Engineer: The target is a sulfurtransferase from a Legionellales bacterium, with this sequence: MIKEISSSEAYGILQESVDAVLIDVRTKMEYEYVGHPKDSIHIALKEPPEWKTFSSFVHDVSSLLKEKFPDVGDLPSIKIFLICRSGKRSSEAALLLEADGYKYLFNVYDGFEGDKNINGHRNLINGWRFSNLPWEQN

The starting binder is a nanobody: QVQLVESGGGLVQAGGSLRLSCAASGSVSRIHVAGWYRQAPGKQRELVAAIAYEGVTDYADSVKGRFTLSRDNAKNTVYLQMNSLKPEDTAVYYCNVRLRDEYWGQGTQVTVSS

Folding the sequences together gives this model.
């Protein structure tokens, strides 16, 4: 089951948990130039020009978890927080991981940049950056 | 499957008040953002007010100070208190909610007579 969670709620759990990871599934360009949550791991779900879900995505997550948590015998027990721009790509990523047997999946529904306001601008009503959570740019 | 039930519209004299309600039912998890749009005859649909789950609000300039948007998360209901109504507020008002997907109400008529 995939839990819908805000950026602020996710940050709180990540700060208190040892067996948890935040995975940013946005494009490399978004991660580098728009910015990303501090201490997040980048594994893109899709990239231009194809905008097609990488067949390697689930394998790449599994490889990351083995590397980051070498002493954890049961990878599906790790809490996986997924974030994208505004919650849609991260929901897709969570569904793929659920289908592969992961059980503690969290979709950060407001994303890094959040929903658009009345003028079509993000970062003004919700999101990781709007919530003043730690973030950085490359 | 989410269904929205809107209520509270009608006819009111200028300067009056109305309170719109939008109750979400069905497979309702957390409503991430909810709000109201309106569309007057011959005009484009415009956002009137939106409220995030955490309570942050955004209002169109034309309604700031007169309209107040609130939500009751336990009842999955969104309210729009409309005070100091003007004839230019006359429109069909549509409830909009976003969970993973976006849902729209059927619309409720608000008519403000001069």
């Amino acid at each position: 089951m995939i839990k819908e969670i805000s950026s602020s709620e996710a940050y709180g759990i990540l700060q208190e948990s040892v067996d948890a990871v935040l995975i940013d599934v946005r494009t490399k360009m978004e991660y580098e130039y728009v910015g990303h949550p501090k201490d997040s791991i980048h594994i893109a779900l899709k990239e231009p020009p194809e905008w097609k879900t990488f067949s390697s995505f689930v394998h790449d997550v599994s490889s990351l978890l083995k590397e980051k948590f070498p002493d954890v015998g049961d990878l599906p027990s790790i809490k996986i927080f997924l974030i994208c721009r505004s919650g849609k790509r991260s929901s897709e990523a969570a569904l793929l991981l659920e289908a592969d047997g992961y059980k503690y999946l969290f979709n950060v529904y407001d994303g890094f940049e959040g929903d658009k306001n009345i003028n079509g601008h993000r970062n003004l009503i919700n999101g990781w950056r709007f919530s003043n959570l730690p973030w950085e740019q490359n | 499957q989410v269904q929205l039930v809107e209520s509270g519209g009608g006819l009111v004299q200028a300067g009056g008040s109305l309170r719109l309600s939008c109750a979400a039912s069905g497979s309702v998890s957390r409503i991430h953002v909810a709000g109201w749009y309106r569309q007057a005859p011959g005009k484009q649909r415009e956002l009137v007010a939106a409220i995030a789950y955490e309570g942050v609000t955004d209002y169109a300039d034309s309604v700031k100070g007169r309209f107040t948007l609130s939500r009751d998360n336990a009842k999955n209901t969104v309210y729009l208190q409309m005070n100091s109504l003007k004839p230019e507020d006359t429109a069909v008002y549509y409830c909009n909610v976003r969970l993973r997907d976006e849902y729209w109400g059927q619309g409720t008529q608000v008519t403000v007579s001069s």

How does it sit on the target?

Analyst: The complexes are modeled, and every binding outcome is a prediction drawn from them, not a measurement. Numbering is sequential along each chain, with no antibody scheme applied.

In CDR1, R30 forms a salt bridge with target E9 and joins H32 against target Y109, while V33 rests on target D115 and I125. In CDR2, E54 hydrogen-bonds to target Y109 but lies near the like charge of target D110, and V56 covers target I125 and F130. D58 and framework L47 both lean on target I118, with D58 also hydrogen-bonding to its backbone. In CDR3, R98 makes a salt bridge with target D115.

Engineer: The first step is A52T in CDR2, where the alanine only grazes target I125. What happens?

Analyst: Predicted binding is stronger, and this becomes the current lead. T52 settles against I125, and binder E54 is no longer close to target D110. The larger, branched side chain probably fills a small gap, and reduced charge repulsion may contribute.

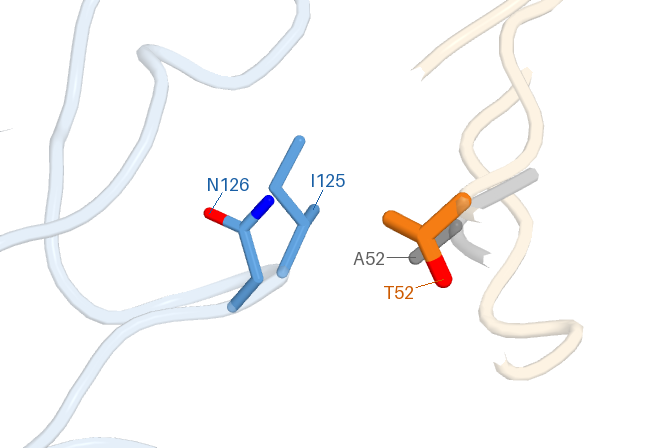
A52T is shown beside target I125 and N126, with the old side chain gray, the new one orange and target residues blue. Each close-up shows one of several predicted models, with close polar atoms joined by dashes; the discussion ignores those that don't recur across predictions.

Engineer: Binder D58 touches target I118 and hydrogen-bonds to its backbone. What does D58L do?

Analyst: It is computed to be highly unfavorable, so the aspartate stays. The variant has no reliable placement on the target. Leucine is roughly similar in shape, but its side chain cannot hydrogen-bond, so it may remove a polar anchor.

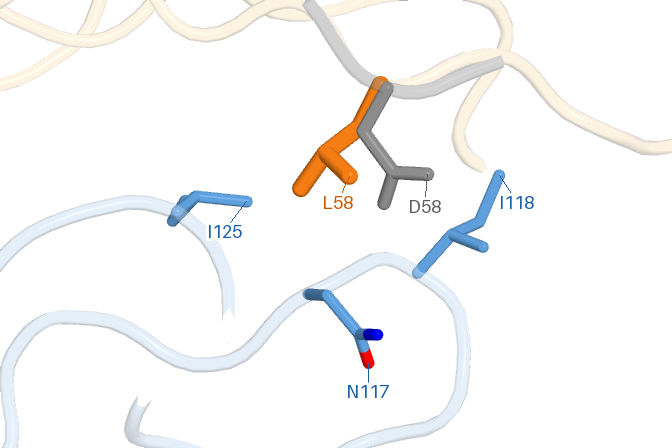
D58L is laid onto the earlier design's pose, near target N117, I118 and I125.

Engineer: In the current lead, V33 of CDR1 just brushes target D115 and N126. How about V33L?

Analyst: That strengthens predicted binding and is carried forward. L33 lies against D115, and binder R100 gains a hydrogen bond to target S91. Leucine's extra reach plausibly closes a space that valine leaves open. Even a charged residue like aspartate offers carbon atoms to pack against.

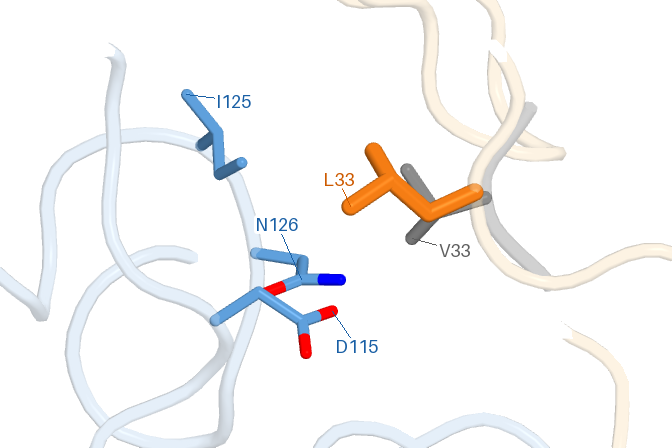
V33L appears with target D115, I125 and N126.

Engineer: R100 in CDR3 now has that bond to target S91 and a salt bridge with target E4. What comes of R100I?

Analyst: Predicted binding is about the same, and the current lead keeps arginine. I100 gives up both polar interactions and rests on S91. Perhaps the packing compensates, or those interactions add little because water competes for the same groups.

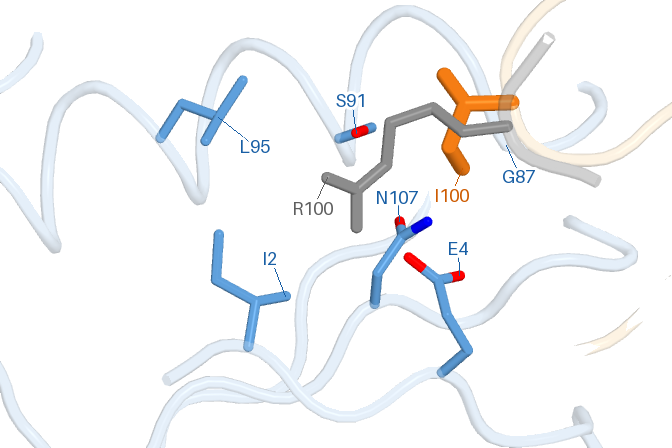
R100I is drawn among target residues including E4, S91 and L95.

Engineer: The next step pairs L33H with Y59W. L33 presses on target D115, and Y59 in CDR2 skims target I118.

Analyst: Together they make predicted binding much weaker, and neither is kept. No dependable pose emerges. Polar histidine may suit the leucine's site poorly, or tryptophan may crowd the region around I118, but their effects cannot be separated.

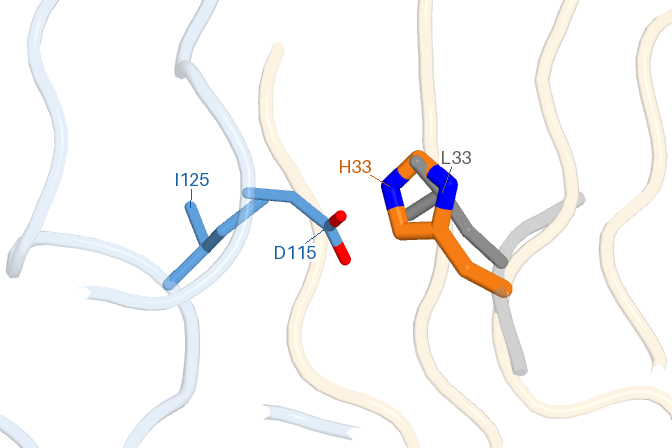
L33H is shown near target D115 and I125.

Engineer: What about R98K with R100S in CDR3? In this lead's model, R98 has only marginal contact with target D115, while R100 engages target E4 and S91.

Analyst: The pair is computed to be roughly neutral, so the current lead stands. K98 forms a salt bridge with D115 and a hydrogen bond to the backbone of target S86, while S100 hardly reaches S91. A gain at one position could offset a loss at the other, or both changes could matter little.

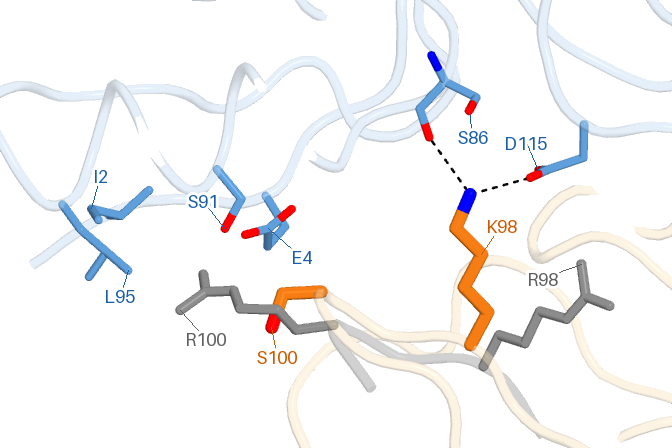
R98K and R100S appear with target residues including E4, S86, S91 and D115.

Engineer: D58N puts an amide in place of the carboxylate on the residue that bonds to target I118's backbone. How does it fare?

Analyst: Predicted binding is far weaker, and the substitution is dropped. The model cannot place this variant with confidence. Asparagine keeps aspartate's size and can still hydrogen-bond, which suggests that the negative charge, or having both oxygens as acceptors, matters here.

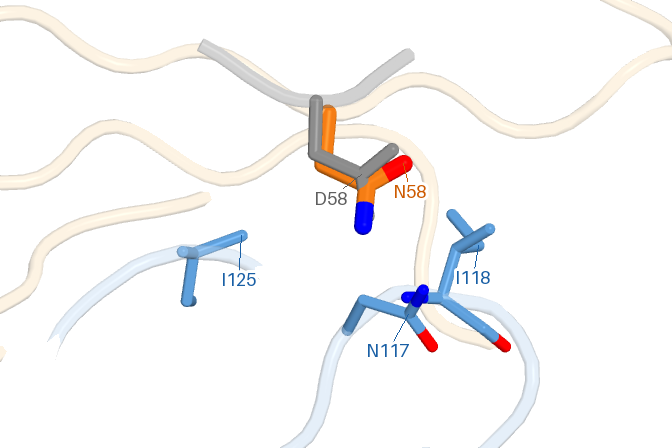
D58N is shown beside target N117, I118 and I125.

Engineer: Now take V56A and Y59H together in CDR2. V56 sits against target I125 and F130, and Y59 lightly touches target I118.

Analyst: This step is computed to be strongly unfavorable and is not adopted. A56 loses F130 and only grazes I125, while H59 stays at the edge of I118. Binder R100 also loses its links to target E4 and S91. Trimming valine's methyl groups from a hydrophobic patch is the likeliest cause, though Y59H may share responsibility.

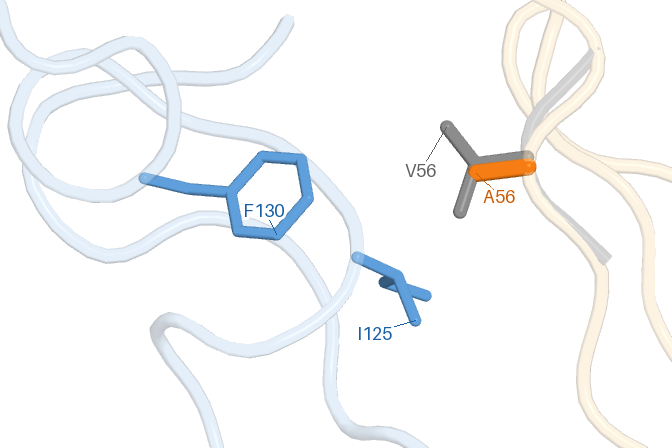
V56A is drawn with target I125 and F130.

Engineer: What if D58A reduces the binder's aspartate at target I118 to a methyl group?

Analyst: Much weaker binding is predicted, so D58 remains. There is no trustworthy pose to inspect. Alanine has no carboxylate and less surface, so it presumably sacrifices both the hydrogen bond and some packing.

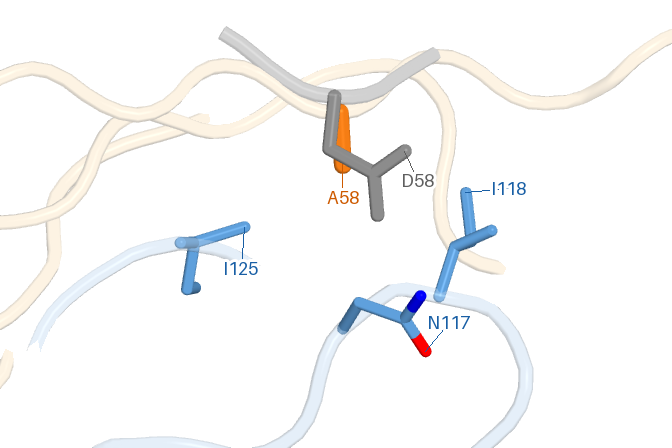
D58A is superimposed on the earlier design's pose, beside target N117, I118 and I125.

Engineer: Another CDR2 step combines Y53F and D58N. Y53 brushes target Y109, and D58 holds on to target I118. What is the result?

Analyst: The combination is computed to be very unfavorable and is set aside. It yields no convincing arrangement on the target. D58N alone has a similar effect and could account for this, so little can be learned about removing the hydroxyl of Y53.

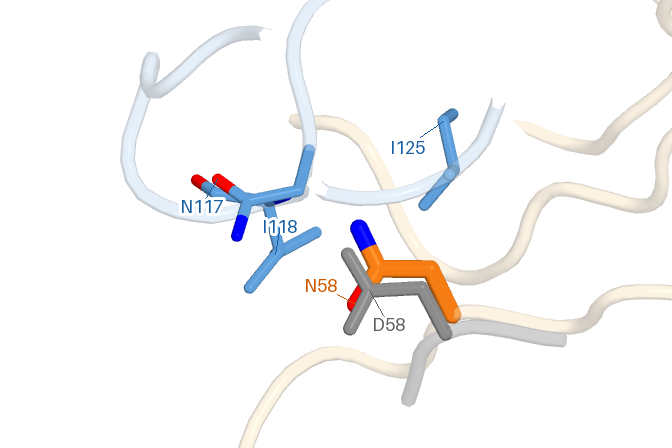
The D58N substitution of this pair appears with target N117, I118 and I125.

Engineer: Binder T52 now nestles against target I125 and N126. What does T52M give?

Analyst: It weakens predicted binding greatly, and threonine is retained. The variant's position on the target is uncertain. With threonine preferred over both alanine and methionine, the site seems to have room for a modest side chain but not a long one. Threonine's hydroxyl or branching might also count.

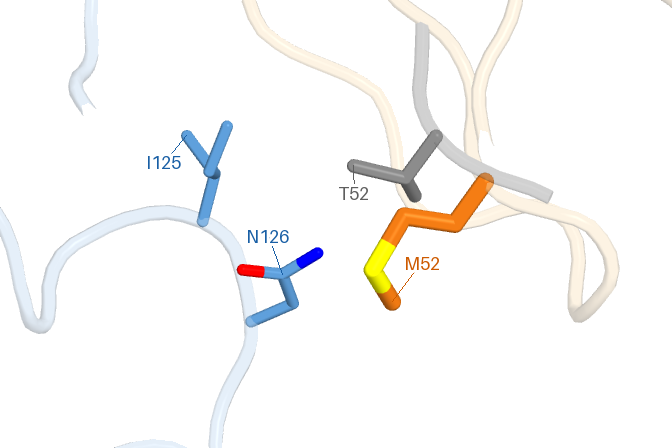
T52M is shown next to target I125 and N126.

Engineer: In CDR1, S29D comes with H32F. S29 has no consistent target contact, and H32 lies against target E4 and Y109.

Analyst: Predicted binding is stronger, and both substitutions enter the current lead. D29 still has no regular partner, and F32 touches the same residues as the histidine, so the contacts don't explain the gain. A less polar ring may fit better against Y109, but neither substitution can be credited alone.

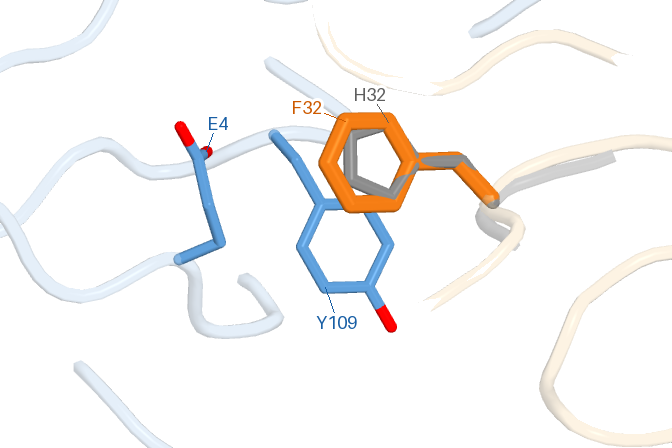
H32F is drawn with target E4 and Y109.

Engineer: D58E keeps the charge and lengthens the side chain that meets target I118 and its backbone. How does that compare?

Analyst: It is far weaker in predicted binding, and the current lead is unchanged. E58 still hydrogen-bonds to the I118 backbone, but its packing moves from I118 to target N117 and I125. Charge is apparently not enough, and the extra methylene may disturb the spacing between the binder and this target loop.

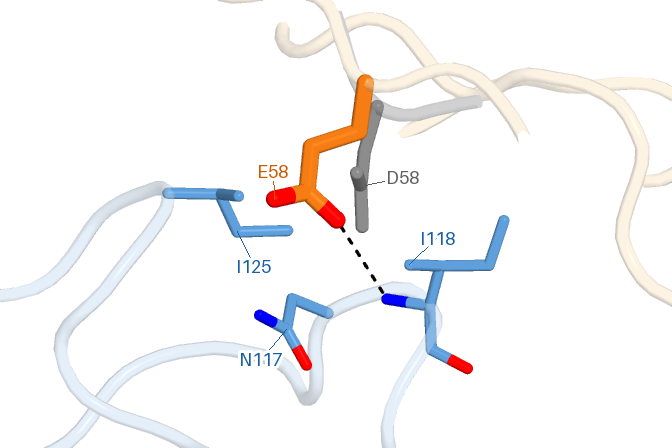
D58E appears beside target N117, I118 and I125.

Engineer: Binder F32 rests on target E4 and Y109. What about a larger ring, with F32W?

Analyst: Computed binding is essentially unchanged, so phenylalanine stays. W32 keeps both contacts and reaches target G87. Binder R30 adds packing and a backbone hydrogen bond at target E4, and binder Y53 closes in on target Y109. The site seems to accept a bigger aromatic group, but the added contacts bring no clear benefit.

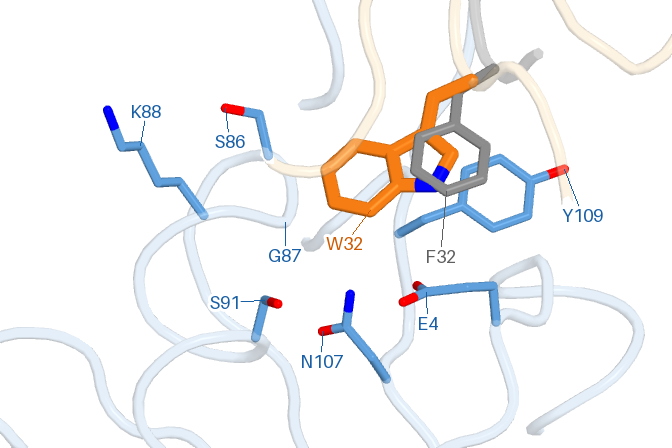
F32W is shown among target residues including E4, G87 and Y109.

Engineer: D58T swaps the aspartate bonded to target I118 for a short, branched side chain with a hydroxyl. What is predicted?

Analyst: The substitution is computed to be highly unfavorable and is discarded. T58 keeps a hydrogen bond to the I118 backbone but lies against target N117, while binder A60 comes to rest on I118. As with glutamate, that bond alone does not suffice. Taken together, the variants suggest a need for both aspartate's charge and its short reach.

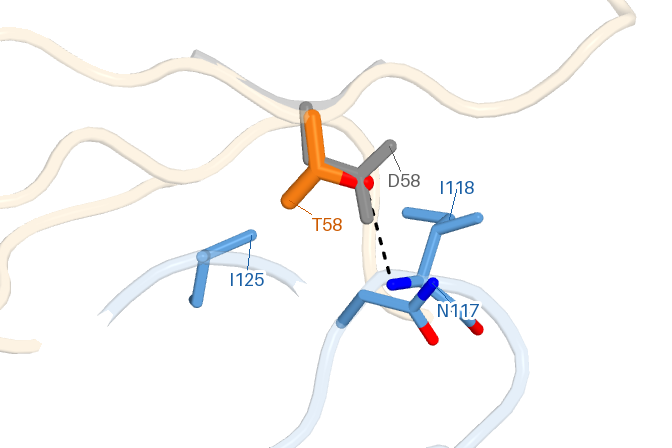
D58T is drawn near target N117, I118 and I125.

Engineer: In the current lead, R98 of CDR3 forms a salt bridge with target D115. What follows from R98N?

Analyst: Predicted binding is weaker, so arginine is kept. N98 makes no lasting contact with the target. A short, neutral side chain probably cannot replace a long, positive one opposite D115. That fits the earlier paired step, in which lysine makes the bridge and is tolerated.

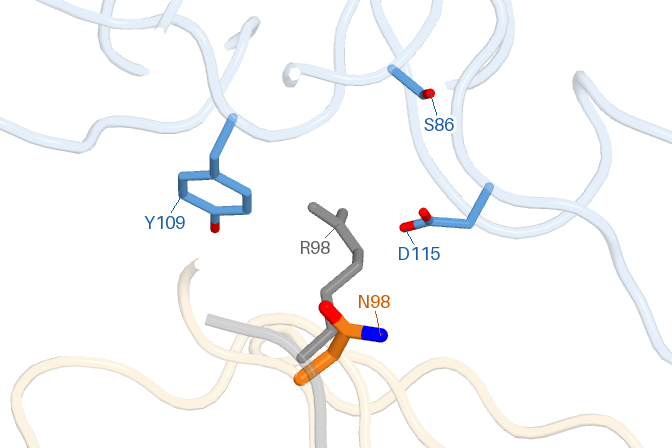
R98N appears with target S86, Y109 and D115.

Engineer: And Y53R with R100S? Y53 in CDR2 has slight contact with target Y109, while R100 bridges to target E4 and hydrogen-bonds to target S91.

Analyst: Binding is predicted to be much weaker, and neither is taken up. R53 hydrogen-bonds to Y109 and binder A60 meets target I118, but binder R30 stops packing against Y109, and S100 only skims E4 and S91. Since R100 is replaced without clear cost in earlier steps, Y53R is the likelier cause, perhaps by unsettling R30. It is not tested alone, however.

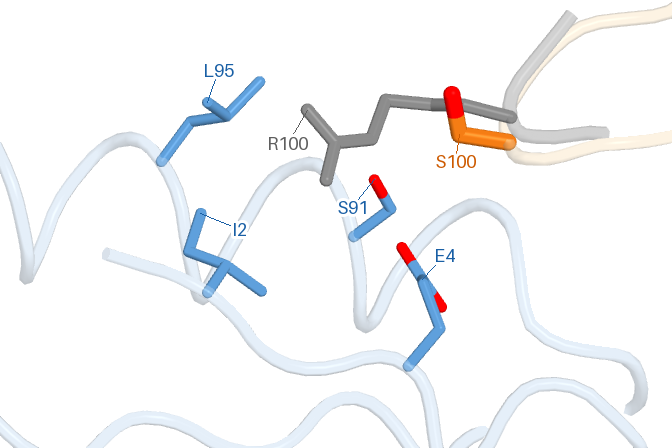
R100S is shown with target I2, E4, S91 and L95.

Engineer: Which design comes out best overall?

Analyst: The current lead, carrying S29D, H32F, V33L and A52T. Its predicted binding is far stronger than the starting design's, with moderate confidence in the modeled interface. Its sequence is: QVQLVESGGGLVQAGGSLRLSCAASGSVDRIFLAGWYRQAPGKQRELVAAITYEGVTDYADSVKGRFTLSRDNAKNTVYLQMNSLKPEDTAVYYCNVRLRDEYWGQGTQVTVSS

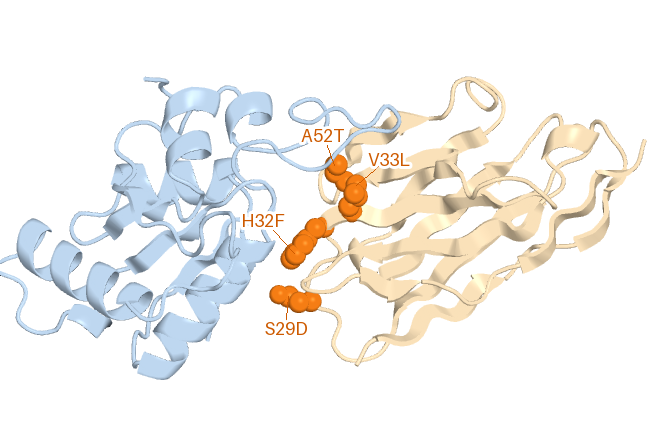
The whole final complex is shown with the target pale blue, the binder pale orange and side chains that differ from the start as orange spheres.

Engineer: What does this target want from a binder?

Analyst: The predictions most clearly favor aspartate at binder position 58, bonded to the backbone of target I118, with L47 packing alongside. Nearby, they favor compact threonine at 52 against target I125 and N126, and probably hydrophobic valine at 56 over target I125 and F130.

In CDR1, they favor leucine at 33 against target D115 and an aromatic ring at 32 against target E4 and Y109, although the gain with phenylalanine is shared with S29D. Binder R30 and E54 supply polar contacts around target E9 and Y109, but are never varied. In CDR3, a long, positive side chain at 98 suits target D115, while position 100 is more forgiving.

The predictions argue against replacing D58, even with a close relative, against a long side chain like methionine at 52, and against a short, neutral one at 98. L33H, V56A and Y53R also look risky, though each appears only with a second substitution.